The target was a bacterial DNA-binding protein, or possibly one domain of it: MEKKMYVELPPFTGRNVPIKEIARAMGKDPHYVRLAIQQGAVKFGVAMKVGDASEFSYYCPDRKVWEETGYFRDVTKEKAHA

The starting design was a minibinder of 86 residues: SSPDEDLDRRKARKLLRKIRRNLRKLIRMIRGGKDITPQMVKDVIDAAKKMVSWIRPAVKPTDKYLVQVLRLIAELERLKAELEAQ

Backbone model:
């Protein structure tokens, strides 16, 4: 494989990356990632909690996850070949 | 549009529906007399606006779920102002 000095951008889709995938890519526990998003310690996600709900809702778009962690998975190729 | 763009739009619309459900729930809680503070409403509005700003490029400006979410945000802004006036 030839190494190059330039990198093509991943084929981002706006996919919401599951917290567990992000945590695995970062070598962190999923609870760590959830707290990091809630506290603004990372820039790739937004957390929303309504009233006294026990759980936050998260949105972590694939482009922002890649920009901050380098992680990307092309789910469209995986589904096409599955 | 490509099949990948159609998938992106479908996923973006699914997220918009989840945001819509959360915003509707908050409105019901406020109108139902739950102890909801203006700060709690502000936090939800801010998160919703940020999510919408990231989703907008993946949907049409006239997407029905986007329009519905924007209307719910506006209603929550009005309800927050009412709570602040108390």

All the structures and outcomes here were computed by a prediction model rather than measured, and real binding may differ.

Trial 1 made the substitution Trp54→Gln, in the binder's second helix. The starting design had no reliable placement on the target, so no contacts could be assigned to the tryptophan. Binding was evaluated for Trp54→Gln, which was predicted to hurt it. The variant had no reliable placement either, leaving no structural explanation for the cost of trading a large aromatic ring for a polar amide. The start remained the running best.

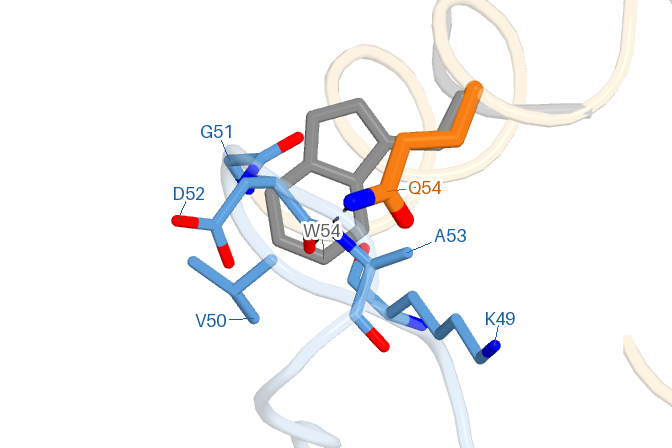
Trp54→Gln, with the old binder laid onto the new pose, the old side chain in gray, the new one in orange and target residues Lys49 to Ala53 in blue. Dashes in these pictures mark polar contacts in a single prediction; the text follows the consensus of the predictions, so the two can differ.

Trial 2 moved to the binder's first helix with Ile19→Asn, where the old residue's partners were equally uncertain. After this substitution, the predicted affinity for the target was lower. The asparagine could not be placed against the target with confidence. Asparagine is polar and a poor helix former, so it may have unsettled the binder itself.

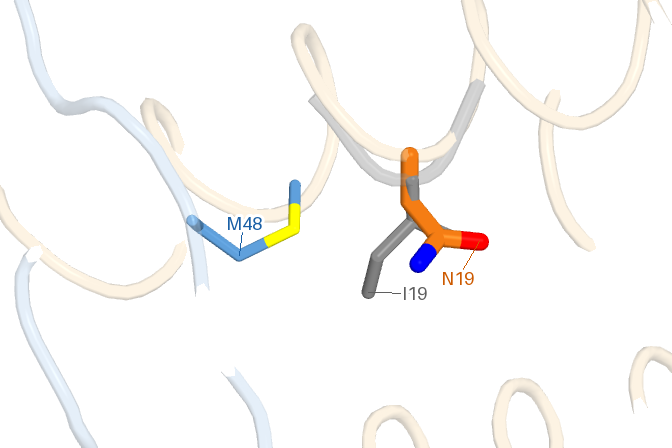
Ile19→Asn near target Met48, with the old binder laid onto the new pose.

Trial 3 was Trp54→Met, with the tryptophan's role still unknown. By the prediction, it was likely a setback. No trustworthy complex emerged, but methionine is hydrophobic, so it seemed that a greasy side chain alone could not stand in for the ring.

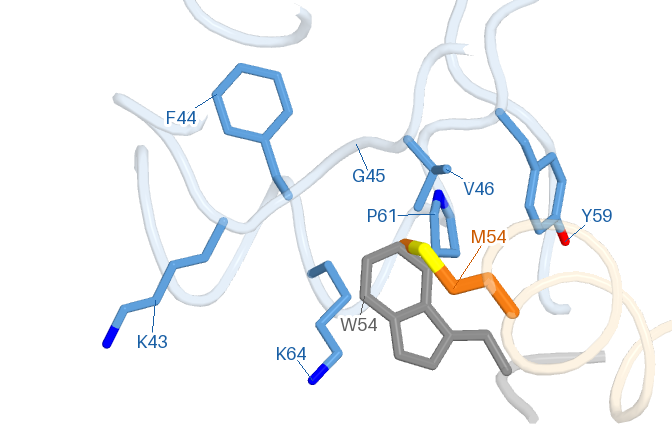
Trp54→Met with target residues including Phe44, Val46, Tyr59 and Pro61.

Trial 4 changed one residue in each of the first two helices, Leu26→Phe/Lys50→Phe, neither with established contacts. Set against the running best, this variant was modelled as a weaker binder of the target. The added aromatic rings brought no definite binding mode, and the loss could not be pinned on either one.

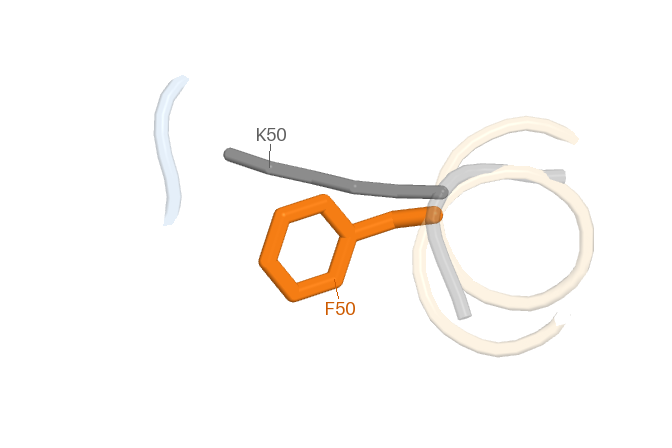
Lys50→Phe, with the old binder laid onto the new pose and no target residue close enough to draw.

Trial 5, Trp54→Asp, put a short, negatively charged side chain in place of the tryptophan, whose partners remained undefined. When binding was computed, the substitution hurt it. The binder's position stayed uncertain, so contacts could not explain the result.

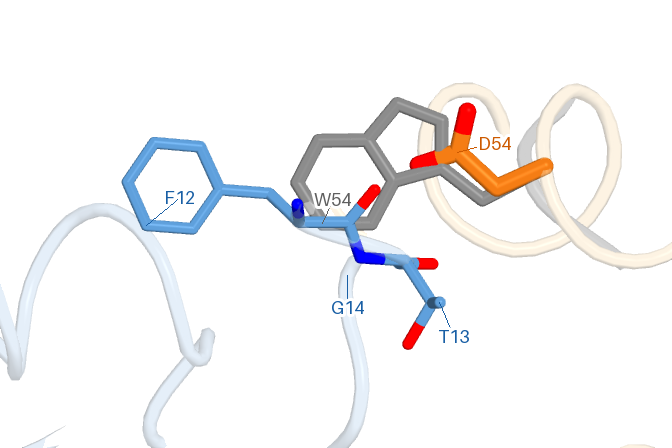
Trp54→Asp near target Phe12, Thr13 and Gly14, with the old binder laid onto the new pose.

Trial 6 was Lys25→Phe/Met51→Leu, again spanning both helices at positions with no dependable contacts. After the pair, the expected affinity was lower. The model still could not settle on a complex, and either substitution might have been responsible. The starting design was kept.

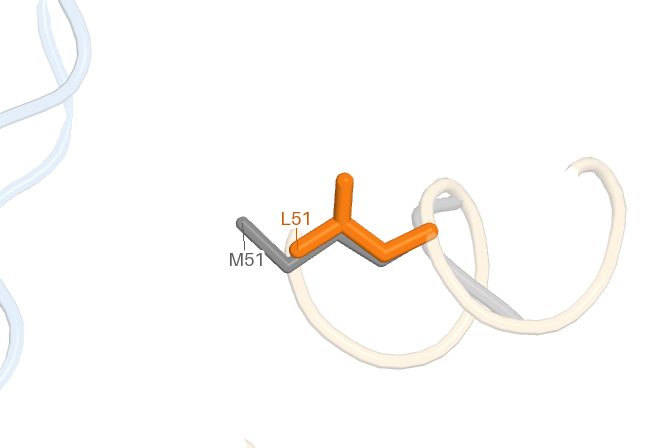
Met51→Leu, with the old binder laid onto the new pose and no target residue within drawing range.

Trial 7 made Lys11→Asn in the first helix, replacing a long, positively charged side chain that had no assignable partner. This was likely a large improvement in predicted binding, and it became the running best. Now there was an interface to read. Binder Asn11 formed a hydrogen bond to the backbone of target Thr13 and rested against Gly14, both in a loop. A short amide suits such a spot, because glycine leaves the main chain accessible. The lysine had perhaps been too long and flexible to let the helix settle there.

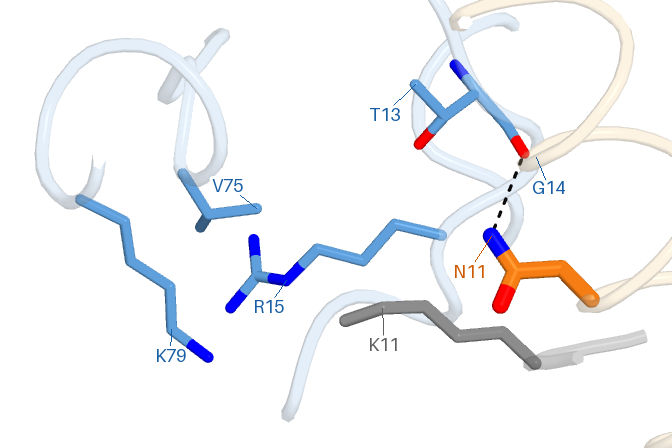
Lys11→Asn with target residues including Thr13, Gly14 and Arg15.

Trial 8 tested Trp54→Lys on this new background. Here the tryptophan lay against a broad target patch made of Phe44, Gly45, Val46, Tyr59, Pro61 and Lys64. The Trp54→Lys variant, compared with the running best, was predicted to be a far weaker binder. The well-defined complex disappeared. A thin, charged chain probably could not cover that largely nonpolar surface as the flat indole ring had.

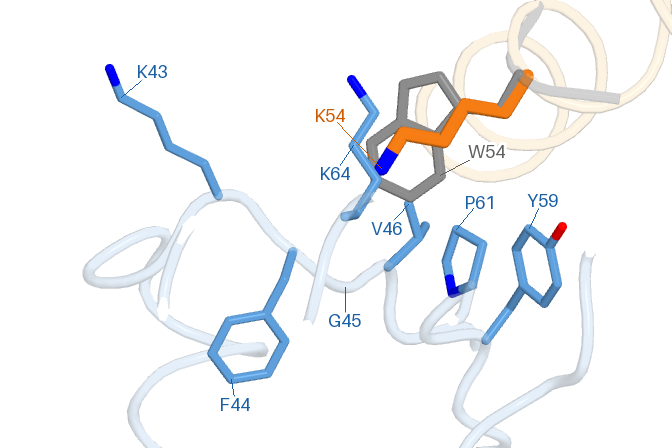
Trp54→Lys, laid onto the earlier design's pose, with target residues including Phe44, Tyr59 and Lys64.

Trial 9 repeated Trp54→Asp, now with Asn11 present and the ring seated on that same patch. Binding was evaluated, and the substitution hurt it badly in the model. The binder again lost its clear placement. Since both charges had now fared poorly, the likelier cause was the missing ring rather than the sign of the charge.

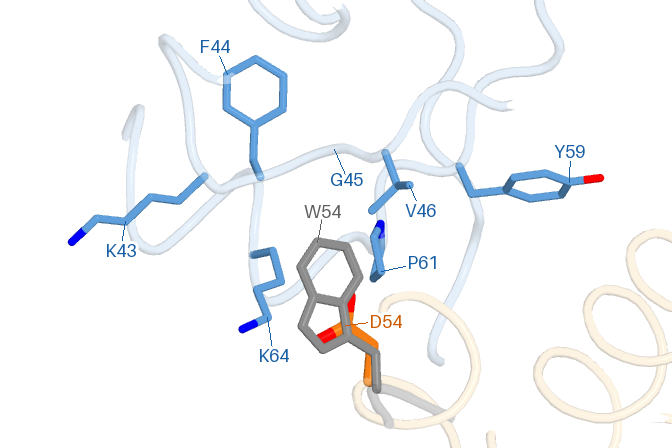
Trp54→Asp with target Lys43 to Val46, Tyr59, Pro61 and Lys64.

Trial 10, Ala48→Leu, enlarged a second-helix residue that only grazed the target's Met48. After the substitution, the computed affinity was far lower. No dependable arrangement of the two proteins remained. A light contact need not mean spare room, and the leucine may have crowded either the target methionine or the binder's own helices.

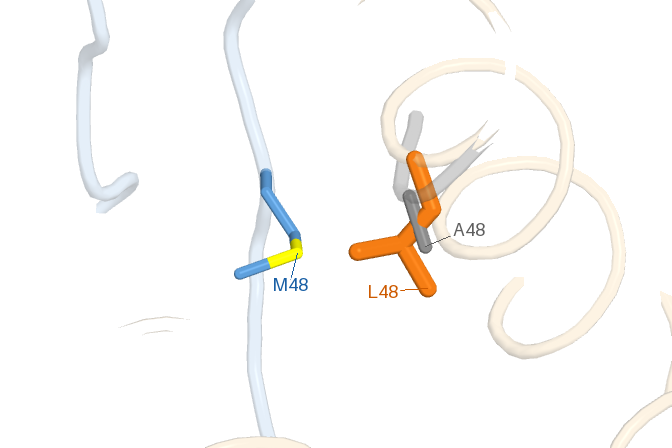
Binder Ala48→Leu beside target Met48.

Trial 11 was Trp54→Ser, exchanging the ring that covered target Val46, Tyr59 and their neighbours for a small hydroxyl side chain. The prediction made it a likely setback, and a large one. The interface could no longer be located with confidence. Serine carries no charge, which strengthened the inference that lost packing was the common problem.

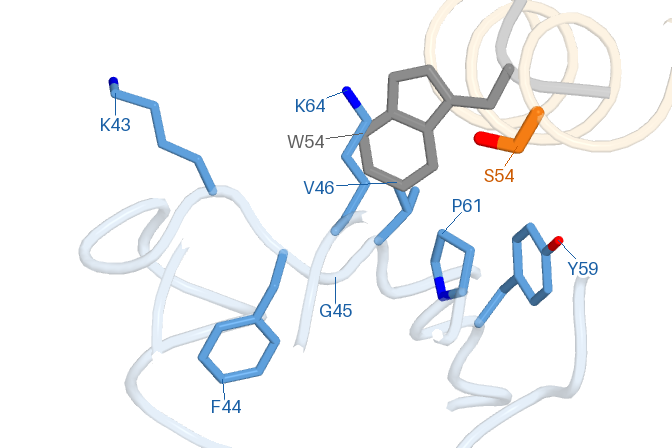
Trp54→Ser with target residues including Phe44, Val46, Tyr59 and Pro61.

Trial 12 made Asp8→Gln, about one helical turn before Asn11, where the aspartate leaned on target Thr13. Against the running best, this variant was modelled as a stronger binder, and it was carried forward. Gln8 kept the Thr13 contact and added a hydrogen bond to the backbone of target Phe12. Glutamine reaches farther than aspartate and can donate hydrogen bonds as well as accept them, which plausibly gave the binder another hold on the same loop.

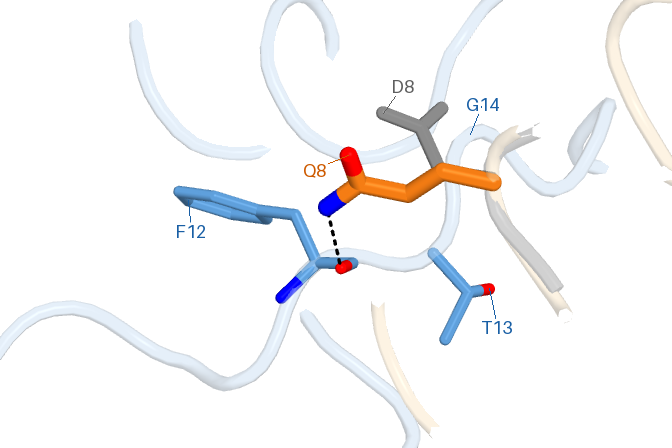
Asp8→Gln with target Phe12, Thr13 and Gly14.

Trial 13 combined Asn11→Asp/Trp54→Asp. The asparagine had bonded to the target's Thr13 backbone and touched Gly14, while the tryptophan had covered its usual patch. When binding was evaluated, the pair was predicted to hurt it severely. Neither aspartate had contacts that could be trusted. Trp54→Asp had already been very damaging alone, so this trial could not tell us whether position 11 would accept an acid.

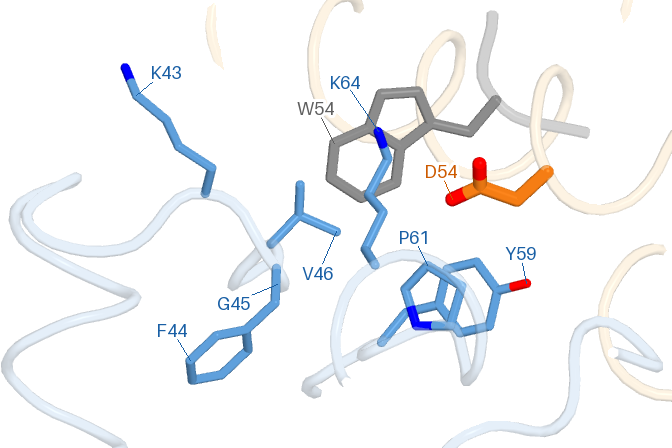
The Trp54→Asp part of the pair, with target residues including Val46, Tyr59 and Lys64.

Trial 14, Leu7→Ala, trimmed a first-helix side chain that touched target Thr13. After the substitution, the predicted affinity was about the same, and the running best kept its leucine. Alanine still reached Thr13, suggesting that the outer atoms of the leucine contributed little.

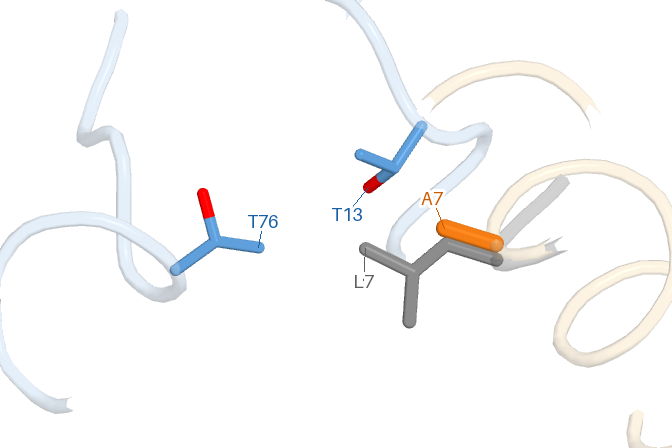
Leu7→Ala with target Thr13 and Thr76.

Trial 15 went farther along that helix with Lys18→Asn/Asn22→Phe. Lys18 had no consistent partner on the target, and Asn22 sat against target Met48 and Val50. In the model, this was likely a major setback. Binder Asn18 now touched target Tyr59, Phe22 added target Ser57 to the old contacts, and binder Met29 gained target Val50. In the second helix, however, Val44 and Met51 lost target Met48, and Trp54 lost target Tyr59. One reading was that added bulk on the first helix levered the second away from the target's strands, though neither substitution was tested alone.

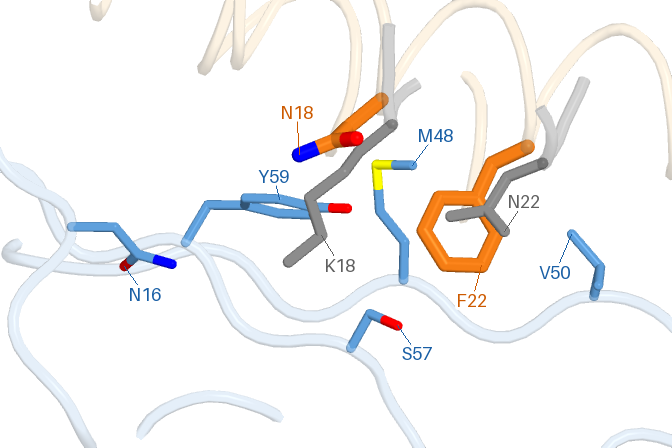
Lys18→Asn/Asn22→Phe with target Asn16, Met48, Val50, Ser57 and Tyr59.

Trial 16, Trp54→Ala, left a methyl group where the ring had stretched across the target from Phe44 to Pro61 and Lys64. Set beside the running best, the variant was expected to be a far weaker binder. Ala54 only brushed target Tyr59 and Pro61, and the position's other contacts were gone. Alanine is nonpolar and favours helices, so the loss most likely came from the surface left uncovered.

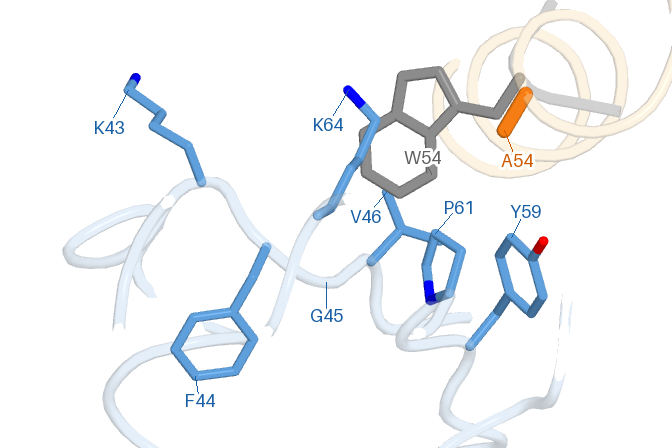
Trp54→Ala with target residues including Phe44, Val46, Tyr59 and Pro61.

Trial 17 was Asp4→Leu/Leu15→Gln, both in the first helix. Asp4 had scarcely reached target Pro11, and Leu15 had rested on target Tyr59. Binding was computed for the pair, which helped it, and this design became the running best. Leu4 made fuller contact with Pro11, Gln15 stayed on Tyr59, and binder Asn11 gained a further hydrogen bond to target Thr13. Leucine is a natural partner for proline's nonpolar ring, and glutamine could suit a partly exposed tyrosine, but the credit belonged to the two together.

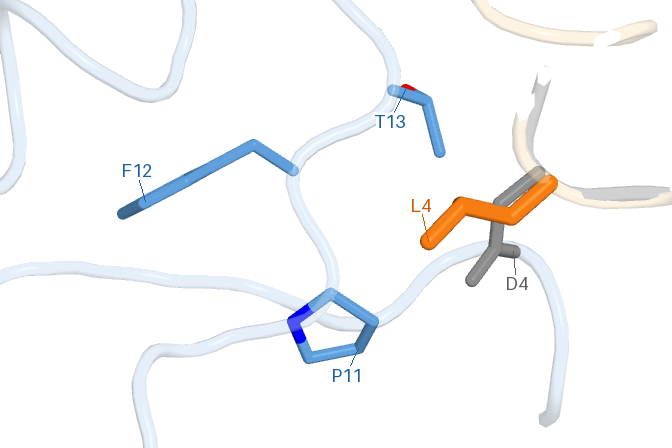
The Asp4→Leu part of the pair, with target Pro11, Phe12 and Thr13.

Trial 18 made Leu7→Thr/Ile55→Val. The leucine had touched target Thr13, and the isoleucine, in the second helix, had touched target Tyr59. After these substitutions, the modelled affinity was essentially unchanged, and they were not kept. Each smaller residue retained its predecessor's partner, which probably explained the tolerance and agreed with the earlier alanine at position 7.

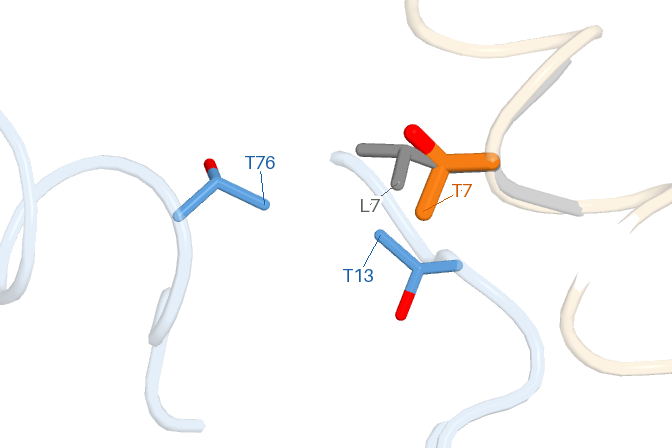
The Leu7→Thr part of the pair, with target Thr13 and Thr76.

Trial 19 was Lys50→Val, at a second-helix position that lay against target Val46. By the prediction, it was likely a wash, and the lysine stayed. The new valine touched the same target residue. Presumably the hydrocarbon stem of the lysine had already supplied what this contact needed.

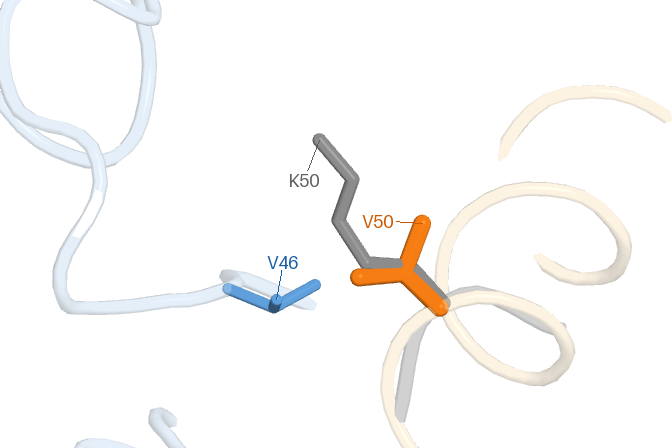
Binder Lys50→Val beside target Val46.

The best design overall was therefore the one from trial 17, carrying Asp4→Leu/Asp8→Gln/Lys11→Asn/Leu15→Gln. It was predicted to bind far better than the start, with a confidently modelled interface.

Its sequence was: SSPLEDLQRRNARKQLRKIRRNLRKLIRMIRGGKDITPQMVKDVIDAAKKMVSWIRPAVKPTDKYLVQVLRLIAELERLKAELEAQ

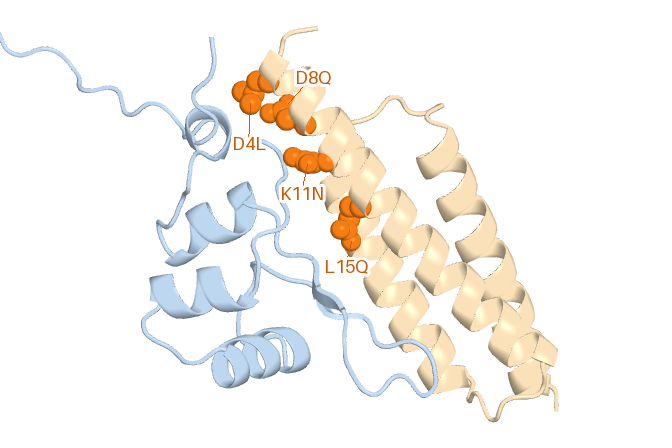
The whole final complex, with the target in pale blue, the binder in pale orange and the side chains that differ from the start as orange spheres.

So what did this target want from a binder? Along its loop from Pro11 to Gly14, the predictions favoured neutral amides able to hydrogen-bond to the backbone: asparagine at binder position 11 above all, and glutamine at position 8. Leu4 on target Pro11 and Gln15 on target Tyr59 were favoured as a pair. On the patch around target Phe44, Val46, Tyr59 and Pro61, they favoured the broad aromatic ring of Trp54. Every replacement tried there fared worse, whether charged, polar or hydrophobic.

Alongside that anchor, binder Val44, Ala47, Met51 and Ile55 laid modest nonpolar side chains on the target's strands, while Asn22, Lys25 and Leu26 met target Val50. Binder positions 7 and 50 tolerated smaller residues, as did 55 within a pair. The predictions argued against giving up the tryptophan, enlarging binder Ala48 to leucine, or making Lys18→Asn/Asn22→Phe, whose new contacts came at the expense of the second helix's packing against target Met48 and Tyr59.